Biochemist: The target is an Hfq-related domain-containing protein from Synechococcales.

Its sequence is: MGSSPDRRSADLDTSQPGVRQIQAWIRAELPLSLQLSNGSNLSGRPLWIDPCFLAVEPEPGASPVLINRDAIVLLRSLA

The starting antibody Fv, numbered sequentially along the heavy chain (HC) and light chain (LC), is: VH: EVQLVESGGGLVKPGGSLKLSCTASGFPFSESSMSWVRQTPEKRLEWVAFINSDGDKKYYPDTVKGRFTISRDNAENTLYLQMSSLKSEDTAIYYCARIVDGDKSYWGLGTTLTVSS VL: DIQMTQSPSSLSASLGGRVTITCKASQDIKLWLAWYQHKPGKGPRLLIHYAKQLLPGIPSRFSGSGSGRDYSFSISNLEPEDVATYYCLQHKNLYSFGAGTKLELK

Predicted complex (target, then binder):
């Protein structure tokens, strides 16, 4: 007997203070700077966050870069 | 060393056409959004075209929409601007640019277009 | 389209002095404001992005500030190489440049 997946467990966990901070930066359209685990750096406008990814627009009109949240070492607002 | 080298500028009569090219090196061009920006004789800078990295999003200001077409060849690291129905007010130095992308900004030295009867 | 009103159109100042340039946007651009230096025969050079963040290699005598619609750019301890035209750029929605400020030394 299989149970249905709990769709609430797949949702973004807004009980995490880090998630709420990132959501506040998204609403404020503040520029972010990210250091990734491969040593690369990325800056831009945060667009949205889900359980797996943070989407960043590196410059206006550019395709978003989807960043695996597990690959983020440091995240800061540039403002 | 990043280089952007524009070419193809010249003297054209009103109503004419011209295609500019820009060869890129020293950065991952195929992963970069690119633009054309012009400097008028009055020393104003005007953005005139944008293309994203894979070429499926293109934007233009109303002043050139319908007359200018931006394109790219990622295999050749080359950006293009096809200009048609040229007007005297299109006279400018045209720069190939990665205007601002996080901490990155790259510009060429420009190529001059003169539209004169 | 977001319009950028830059002032003044020209400045004259002494070596070692300080100048300030302002830009006002037609709407809130939420710090998506950059400052460029442009010298004849060269490509424009980005000095500051996100209103106040200096690019690598830009001297600390360049500074930016502001928020909302109102932004300022300053050069302290003016040097001869600072003779140029300076532009603000909004990059919140596509791109718009200010009209430019020509800086000359007395």
């Amino acid at each position: 007997m299989g149970s249905s997946p709990d769709r609430r467990s797949a949702d973004l966990d807004t009980s995490q203070p880090g998630v709420r901070q990132i959501q506040a930066w998204i609403r404020a359209e503040l520029p972010l700077s990210l250091q990734l685990s491969n040593g690369s750096n990325l800056s831009g406008r945060p667009l949205w966050i889900d359980p797996c990814f943070l989407a960043v627009e590196p410059e206006p009109g550019a395709s978003p870069v989807l960043i695996n949240r597990d690959a983020i070492v440091l995240l800061r607002s540039l403002a | 060393e990043v280089q952007l080298v524009e070419s193809g500028g010249g003297l054209v009569k009103p109503g004419g056409s011209l295609k500019l090219s820009c060869t890129a090196s020293g950065f991952p061009f195929s992963e970069s959004s690119m633009s054309w920006v012009r400097q008028t004789p009055e020393k104003r800078l005007e953005w005139v075209a944008f293309i994203n990295s894979d070429g499926d999003k293109k934007y233009y200001p109303d002043t050139v929409k319908g007359r200018f077409t931006i394109s790219r060849d990622n295999a050749e690291n080359t950006l293009y601007l096809q200009m048609s129905s040229l007007k005297s007010e299109d006279t400018a130095i045209y720069y190939c640019a990665r205007i601002v992308d996080g901490d990155k900004s790259y510009w060429g030295l420009g190529t001059t277009l003169t539209v004169s009867s | 389209d977001i319009q950028m009103t830059q002032s003044p159109s020209s400045l004259s100042a002494s070596l070692g002095g300080r100048v300030t340039i302002t830009c006002k946007a037609s709407q809130d651009i939420k710090l998506w404001l950059a400052w460029y230096q442009h010298k004849p025969g060269k490509g424009p050079r980005l000095l500051i992005h996100y209103a106040k963040q200096l690019l690598p290699g830009i001297p600390s005598r360049f500074s930016g500030s502001g928020s909302g619609r109102d932004y300022s750019f300053s050069i302290s301890n003016l040097e001869p190489e600072d003779v140029a035209t300076y532009y603000c750029l909004q990059h919140k929605n596509l791109y718009s440049f200010g009209a430019g400020t020509k800086l000359e030394l007395k």

Structural biologist: All the structures and effects on binding we discuss are computed predictions, not measurements.

Biochemist: What happens with HC D101→N/LC K30→Y/LC K92→F?

Structural biologist: Predicted binding is reduced. In the starting design, LC K30 in CDR-L1 and LC K92 in CDR-L3 form salt bridges with target E29, while HC D101 in CDR-H3 lies against the like-charged target E59. Losing the lysines may cost more than removing that repulsion gains, but the mutant cannot be placed reliably on the target, so this is tentative. The starting sequence remains our working design.

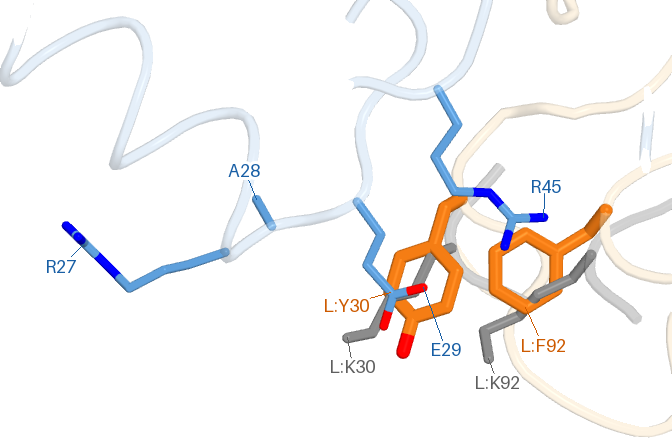
LC K92→F/LC K30→Y near target A28, E29 and R45, with old side chains gray, new ones orange and target residues blue. In every panel, a dashed line is a polar contact in that particular model; the discussion ignores those that don't recur across predictions.

Biochemist: What about HC G102→I, also in CDR-H3?

Structural biologist: This mutant is a poorer predicted binder. The glycine only grazes target S43 and P58. A branched side chain might crowd that spot or restrict the loop's backbone, but the modelled pose is too uncertain to tell. The glycine stays.

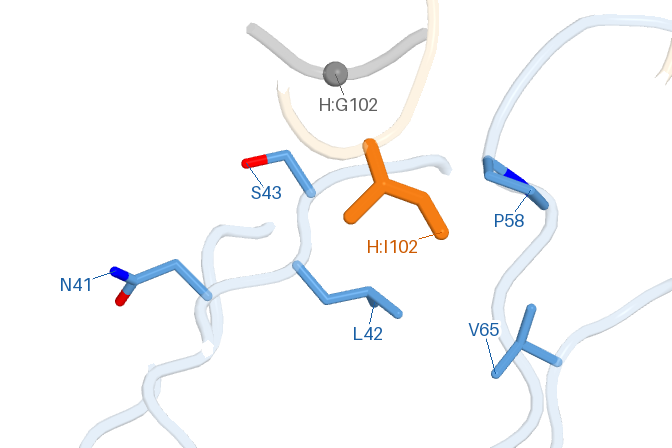
HC G102→I with target L42, S43 and P58.

Biochemist: And LC Y50→D in CDR-L2?

Structural biologist: Predicted affinity decreases. The tyrosine rests against target P31 and L78, and a short, charged aspartate is probably a poor match for those nonpolar side chains. No dependable pose emerges to show its contacts. We keep the tyrosine.

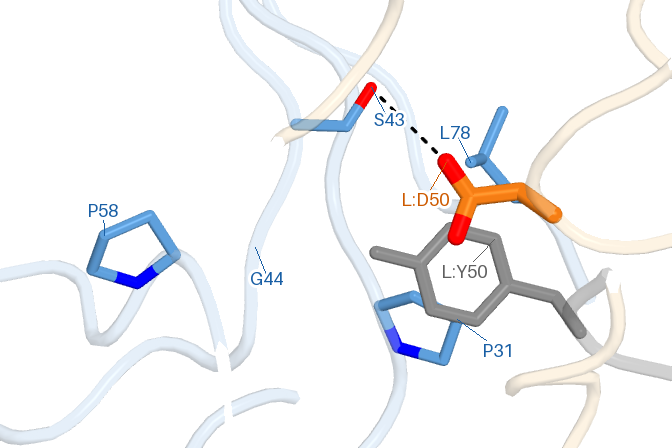
LC Y50→D with target P31, S43 and L78.

Biochemist: How does LC W32→Y in CDR-L1 fare?

Structural biologist: Predicted affinity increases greatly. The tryptophan hydrogen-bonds to the backbone of target E29 and lies against P31, G44 and R45. Tyrosine preserves that bond and the contacts with P31 and R45, but leaves G44 and nestles against E29. Nearby, LC L31 reaches target P31 and LC Y50 reaches target S43, although LC K30 loses its salt bridge and packing with E29. The smaller ring seems to let its neighbours settle more closely. This becomes the working design.

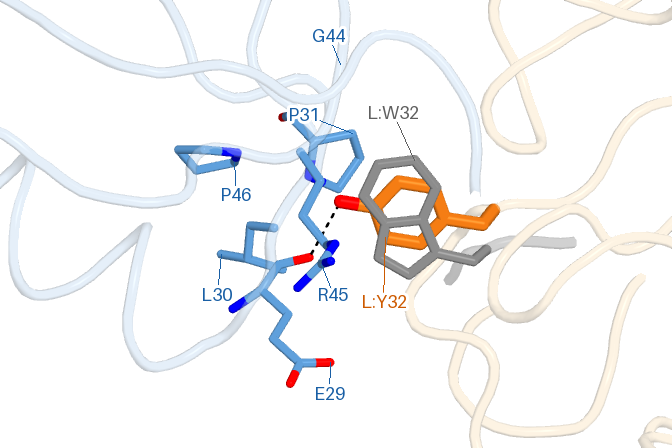
LC W32→Y among target E29, P31, G44 and R45.

Biochemist: What does HC N52→S/HC V100→P/LC Y50→F do?

Structural biologist: It is predicted to bind worse than the working design. At HC 52, in CDR-H2, serine stays loosely near target G61 but loses the asparagine's faint contact with S63. At HC 100, in CDR-H3, proline skims target E59 but no longer P58. LC F50 retains the tyrosine's contacts and adds target G44. Elsewhere, LC Y95 loses its hydrogen bond to target E59. That loss may matter, but no single substitution can be blamed, and none is kept.

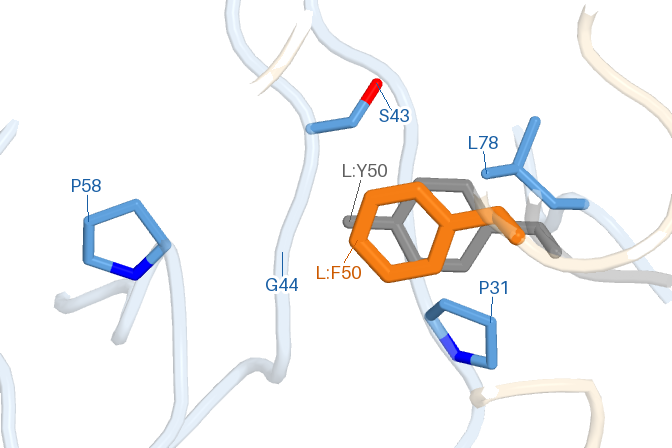
LC Y50→F beside target P31, S43, G44 and L78.

Biochemist: Does HC K57→R in CDR-H2 make a difference?

Structural biologist: Predicted binding is essentially unchanged. Lysine just brushes target G61, and arginine brushes G61 and A62. Both are long, positive side chains at the edge of the interface, and neither engages firmly. The lysine remains.

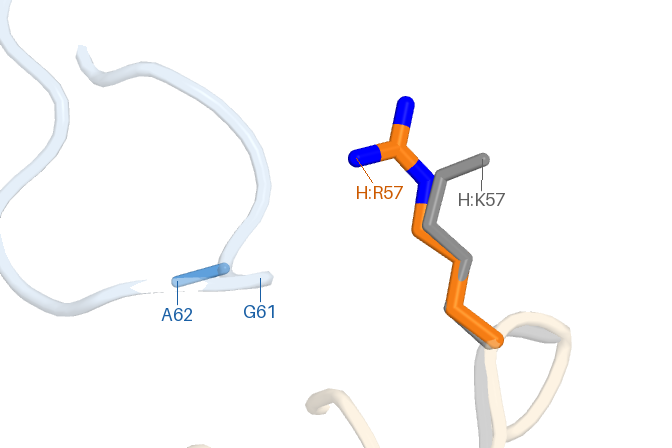
HC K57→R near target G61 and A62.

Biochemist: What about HC V100→T?

Structural biologist: Predicted affinity stays about level. Valine has only glancing contact with target P58 and E59, and the similarly shaped threonine only with E59. Its hydroxyl gains no hydrogen bond to the target, so we stay with valine.

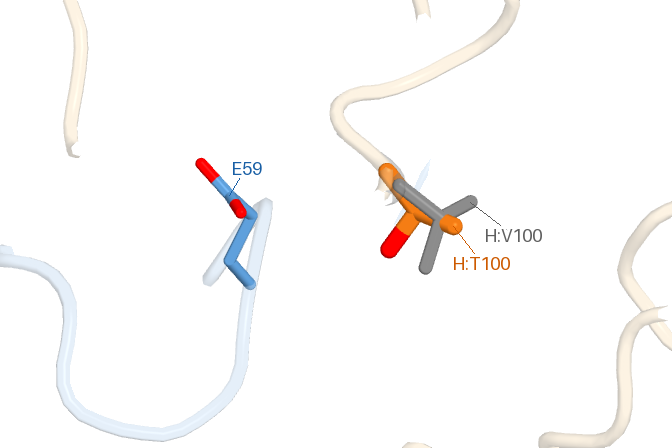
HC V100→T near target E59.

Biochemist: How does HC F50→H/LC H91→F compare?

Structural biologist: It is a better predicted binder. In CDR-H2, HC F50 leans on target G61, whereas histidine hydrogen-bonds to the backbone of P60. In CDR-L3, LC 91 sits against target P60 with either ring. Plausibly, histidine supplies a polar partner for the loop's backbone while phenylalanine gives the proline a less polar neighbour. Their contributions cannot be separated, and both enter the working design.

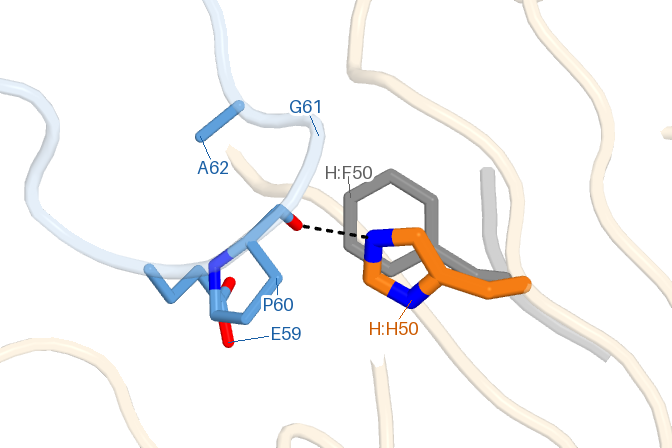
HC F50→H beside target E59, P60, G61 and A62.

Biochemist: And HC S53→D/LC Y50→T?

Structural biologist: Predicted binding is weaker. At HC 53, in CDR-H2, aspartate turns a marginal contact with target S63 into a hydrogen bond. HC S33 also gains contact with target A62, HC G102 forms a backbone hydrogen bond with target P58, and LC K92 is no longer close to the like-charged target R45. However, LC T50 reaches only target P31 and L78, giving up S43. Losing the ring may outweigh those gains, though the pair does not isolate it. Neither substitution is kept.

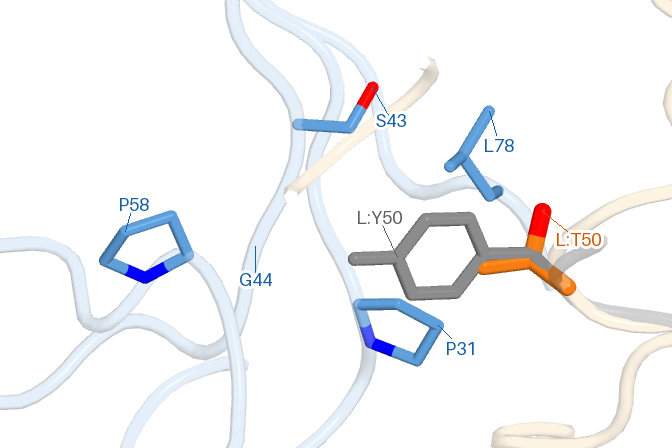
LC Y50→T with target P31, S43 and L78.

Biochemist: What comes of HC D101→N/LC K92→Y/LC L94→F?

Structural biologist: Predicted binding is improved. HC N101 replaces a negative charge beside target E59 with an amide that contacts it and hydrogen-bonds to it, and HC R98 gains a salt bridge to that glutamate. LC K92 pairs with target E29 but sits near the positive R45. Tyrosine avoids that conflict, lying against both residues and hydrogen-bonding to E29 and, through the backbone, to R45. In the same loop, LC F94 covers target P60 and G61, where leucine hardly reaches P60. LC K30 loses a hydrogen bond to the backbone of target A28. Relief of charge repulsion and fuller packing could both contribute, and the set is carried forward.

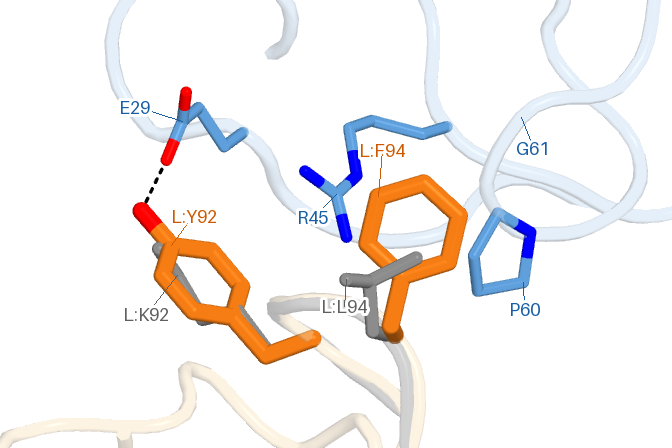
LC K92→Y/LC L94→F with target E29, R45, P60 and G61.

Biochemist: How about LC Y95→L in CDR-L3?

Structural biologist: Predicted affinity decreases. Tyrosine sits firmly against target P60, while leucine scarcely meets it. LC F94 also loses P60, and HC N101 loses its hydrogen bond and packing with target E59, although HC S33 gains a hydrogen bond there. The tyrosine appears to support its neighbours' contacts as well as making its own, and it stays.

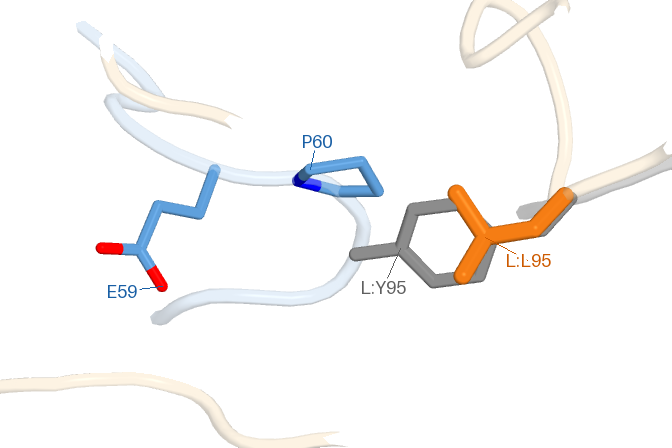
LC Y95→L beside target E59 and P60.

Biochemist: What does HC N101→Y give?

Structural biologist: Predicted binding is much the same. Tyrosine gives up the hydrogen bond to target E59 but lies against both P58 and E59. HC S33 picks up a hydrogen bond to E59, while LC Y32 loses its packing against target E29. The gains and losses seem to cancel, so the asparagine's bond looks replaceable. The working design retains HC N101.

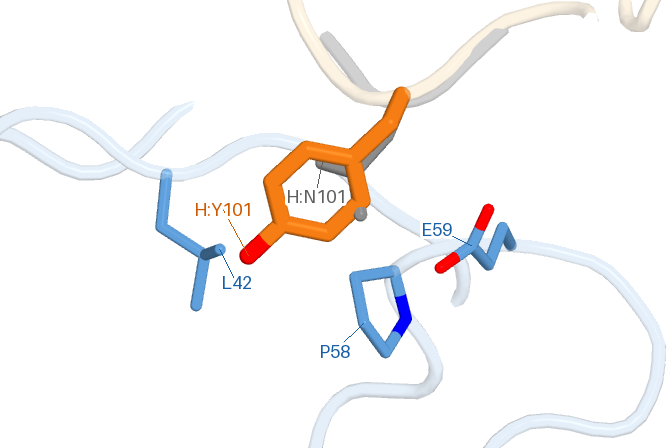
HC N101→Y with target L42, P58 and E59.

Biochemist: And LC Y50→V?

Structural biologist: The mutant is predicted to bind worse. Valine still meets target P31 and L78 but falls short of S43, as threonine does. This substitution stands alone, suggesting that nonpolar character is not enough and that the ring's reach matters. We keep LC Y50.

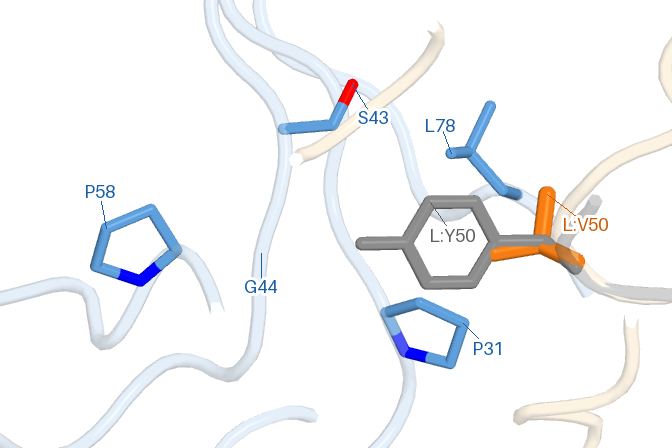
LC Y50→V with target P31, S43 and L78.

Biochemist: What happens with LC K30→N/LC Y50→T/LC F91→L?

Structural biologist: Predicted binding is much weaker. LC K30, which again pairs with target E29 in the working design, trades that salt bridge for a hydrogen bond. LC T50 loses target S43 and picks up A79. LC F91 by now only skirts target R45 and P60, and leucine loses even that touch on P60. The pose shifts, with HC N101 leaving target E59, LC L31 moving from target P31 to L30, and HC Y59 gaining a hydrogen bond to the backbone of target G61. Shrinking these side chains together may unseat the antibody. None is carried forward.

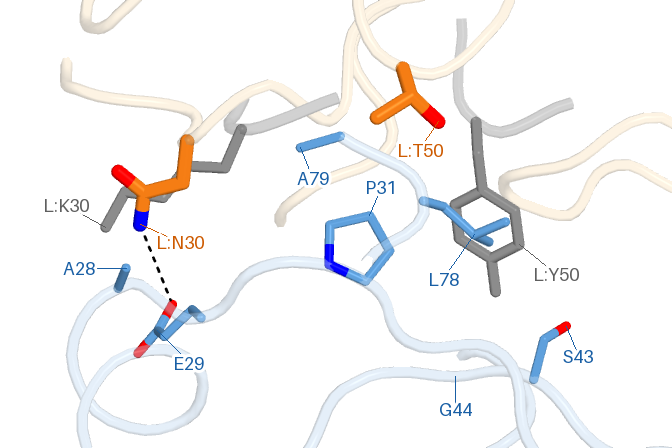
LC Y50→T/LC K30→N with target E29, P31, S43, L78 and A79.

Biochemist: How does LC F94→I do?

Structural biologist: Predicted affinity shows no real change. Isoleucine holds on to target P60 and lets go of G61, which suggests that nonpolar contact with the proline is enough here. The phenylalanine stays.

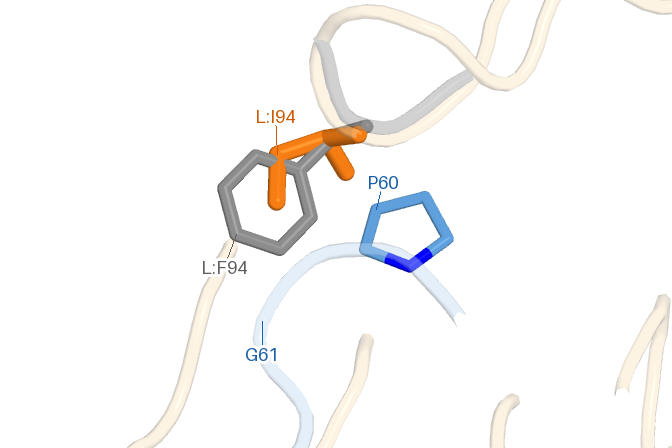
LC F94→I beside target P60 and G61.

Biochemist: And HC N101→S/LC Y32→W/LC Y92→K?

Structural biologist: It is a far poorer predicted binder. HC S101 touches target E59 without the hydrogen bond, though HC S33 forms one. LC W32 keeps the bond to the backbone of target E29 but swaps packing against E29 for G44. LC K92 restores a salt bridge to E29 at the cost of the tyrosine's hydrogen bonds and packing with E29 and R45. LC K30 also loses its salt bridge, and LC L31 loses target P31. The drop fits the earlier predicted advantage of tyrosine at LC 32, but the other substitutions may contribute. The working design stands.

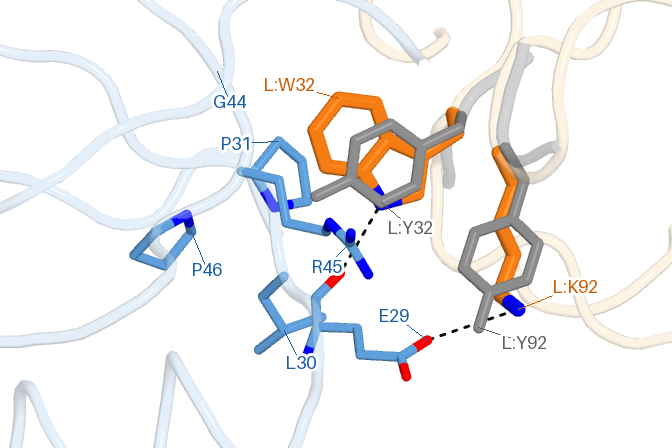
LC Y32→W/LC Y92→K among target E29, P31, G44 and R45.

Biochemist: Which design comes out best overall?

Structural biologist: The one carrying HC F50→H/HC D101→N/LC W32→Y/LC H91→F/LC K92→Y/LC L94→F. It is predicted to bind far better than the starting design, and its interface is modelled with confidence.

Its sequence is: VH: EVQLVESGGGLVKPGGSLKLSCTASGFPFSESSMSWVRQTPEKRLEWVAHINSDGDKKYYPDTVKGRFTISRDNAENTLYLQMSSLKSEDTAIYYCARIVNGDKSYWGLGTTLTVSS VL: DIQMTQSPSSLSASLGGRVTITCKASQDIKLYLAWYQHKPGKGPRLLIHYAKQLLPGIPSRFSGSGSGRDYSFSISNLEPEDVATYYCLQFYNFYSFGAGTKLELK

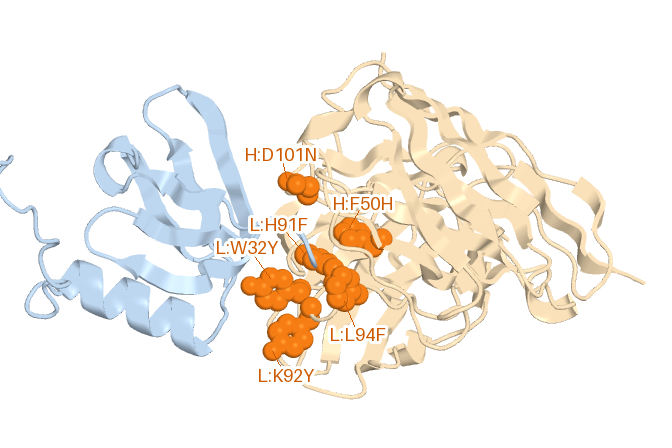
The whole final complex, with the target pale blue, the antibody pale orange and the side chains that differ from the start as orange spheres.

Biochemist: What does this target want from a binder?

Structural biologist: Around target E29, P31 and R45, the predictions favor rings that can also hydrogen-bond. Tyrosine at LC 32 is the clearest case. Tyrosine at LC 92 suits the neighbouring opposite charges, though it never appears as a lone substitution, and LC K30 supplies a salt bridge to E29. Across target P31, S43 and L78, they favor the reach of LC Y50, flanked by LC L31 and LC Q53.

At the target's E59–G61 loop, they favor a neutral residue at HC 101, either asparagine or tyrosine, with HC R98 providing the positive charge. Target P60 is best covered by LC Y95 and a nonpolar residue at LC 94, either phenylalanine or isoleucine. HC H50 bonds to its backbone, although the evidence for that histidine is shared with LC F91. The peripheral HC 57 and HC 100 tolerate conservative substitutions without gain.

The predictions argue against tryptophan at LC 32, short side chains at LC 50 and leucine at LC 95. More tentatively, they discourage bulk at HC 102 and like charges beside target E59 or R45.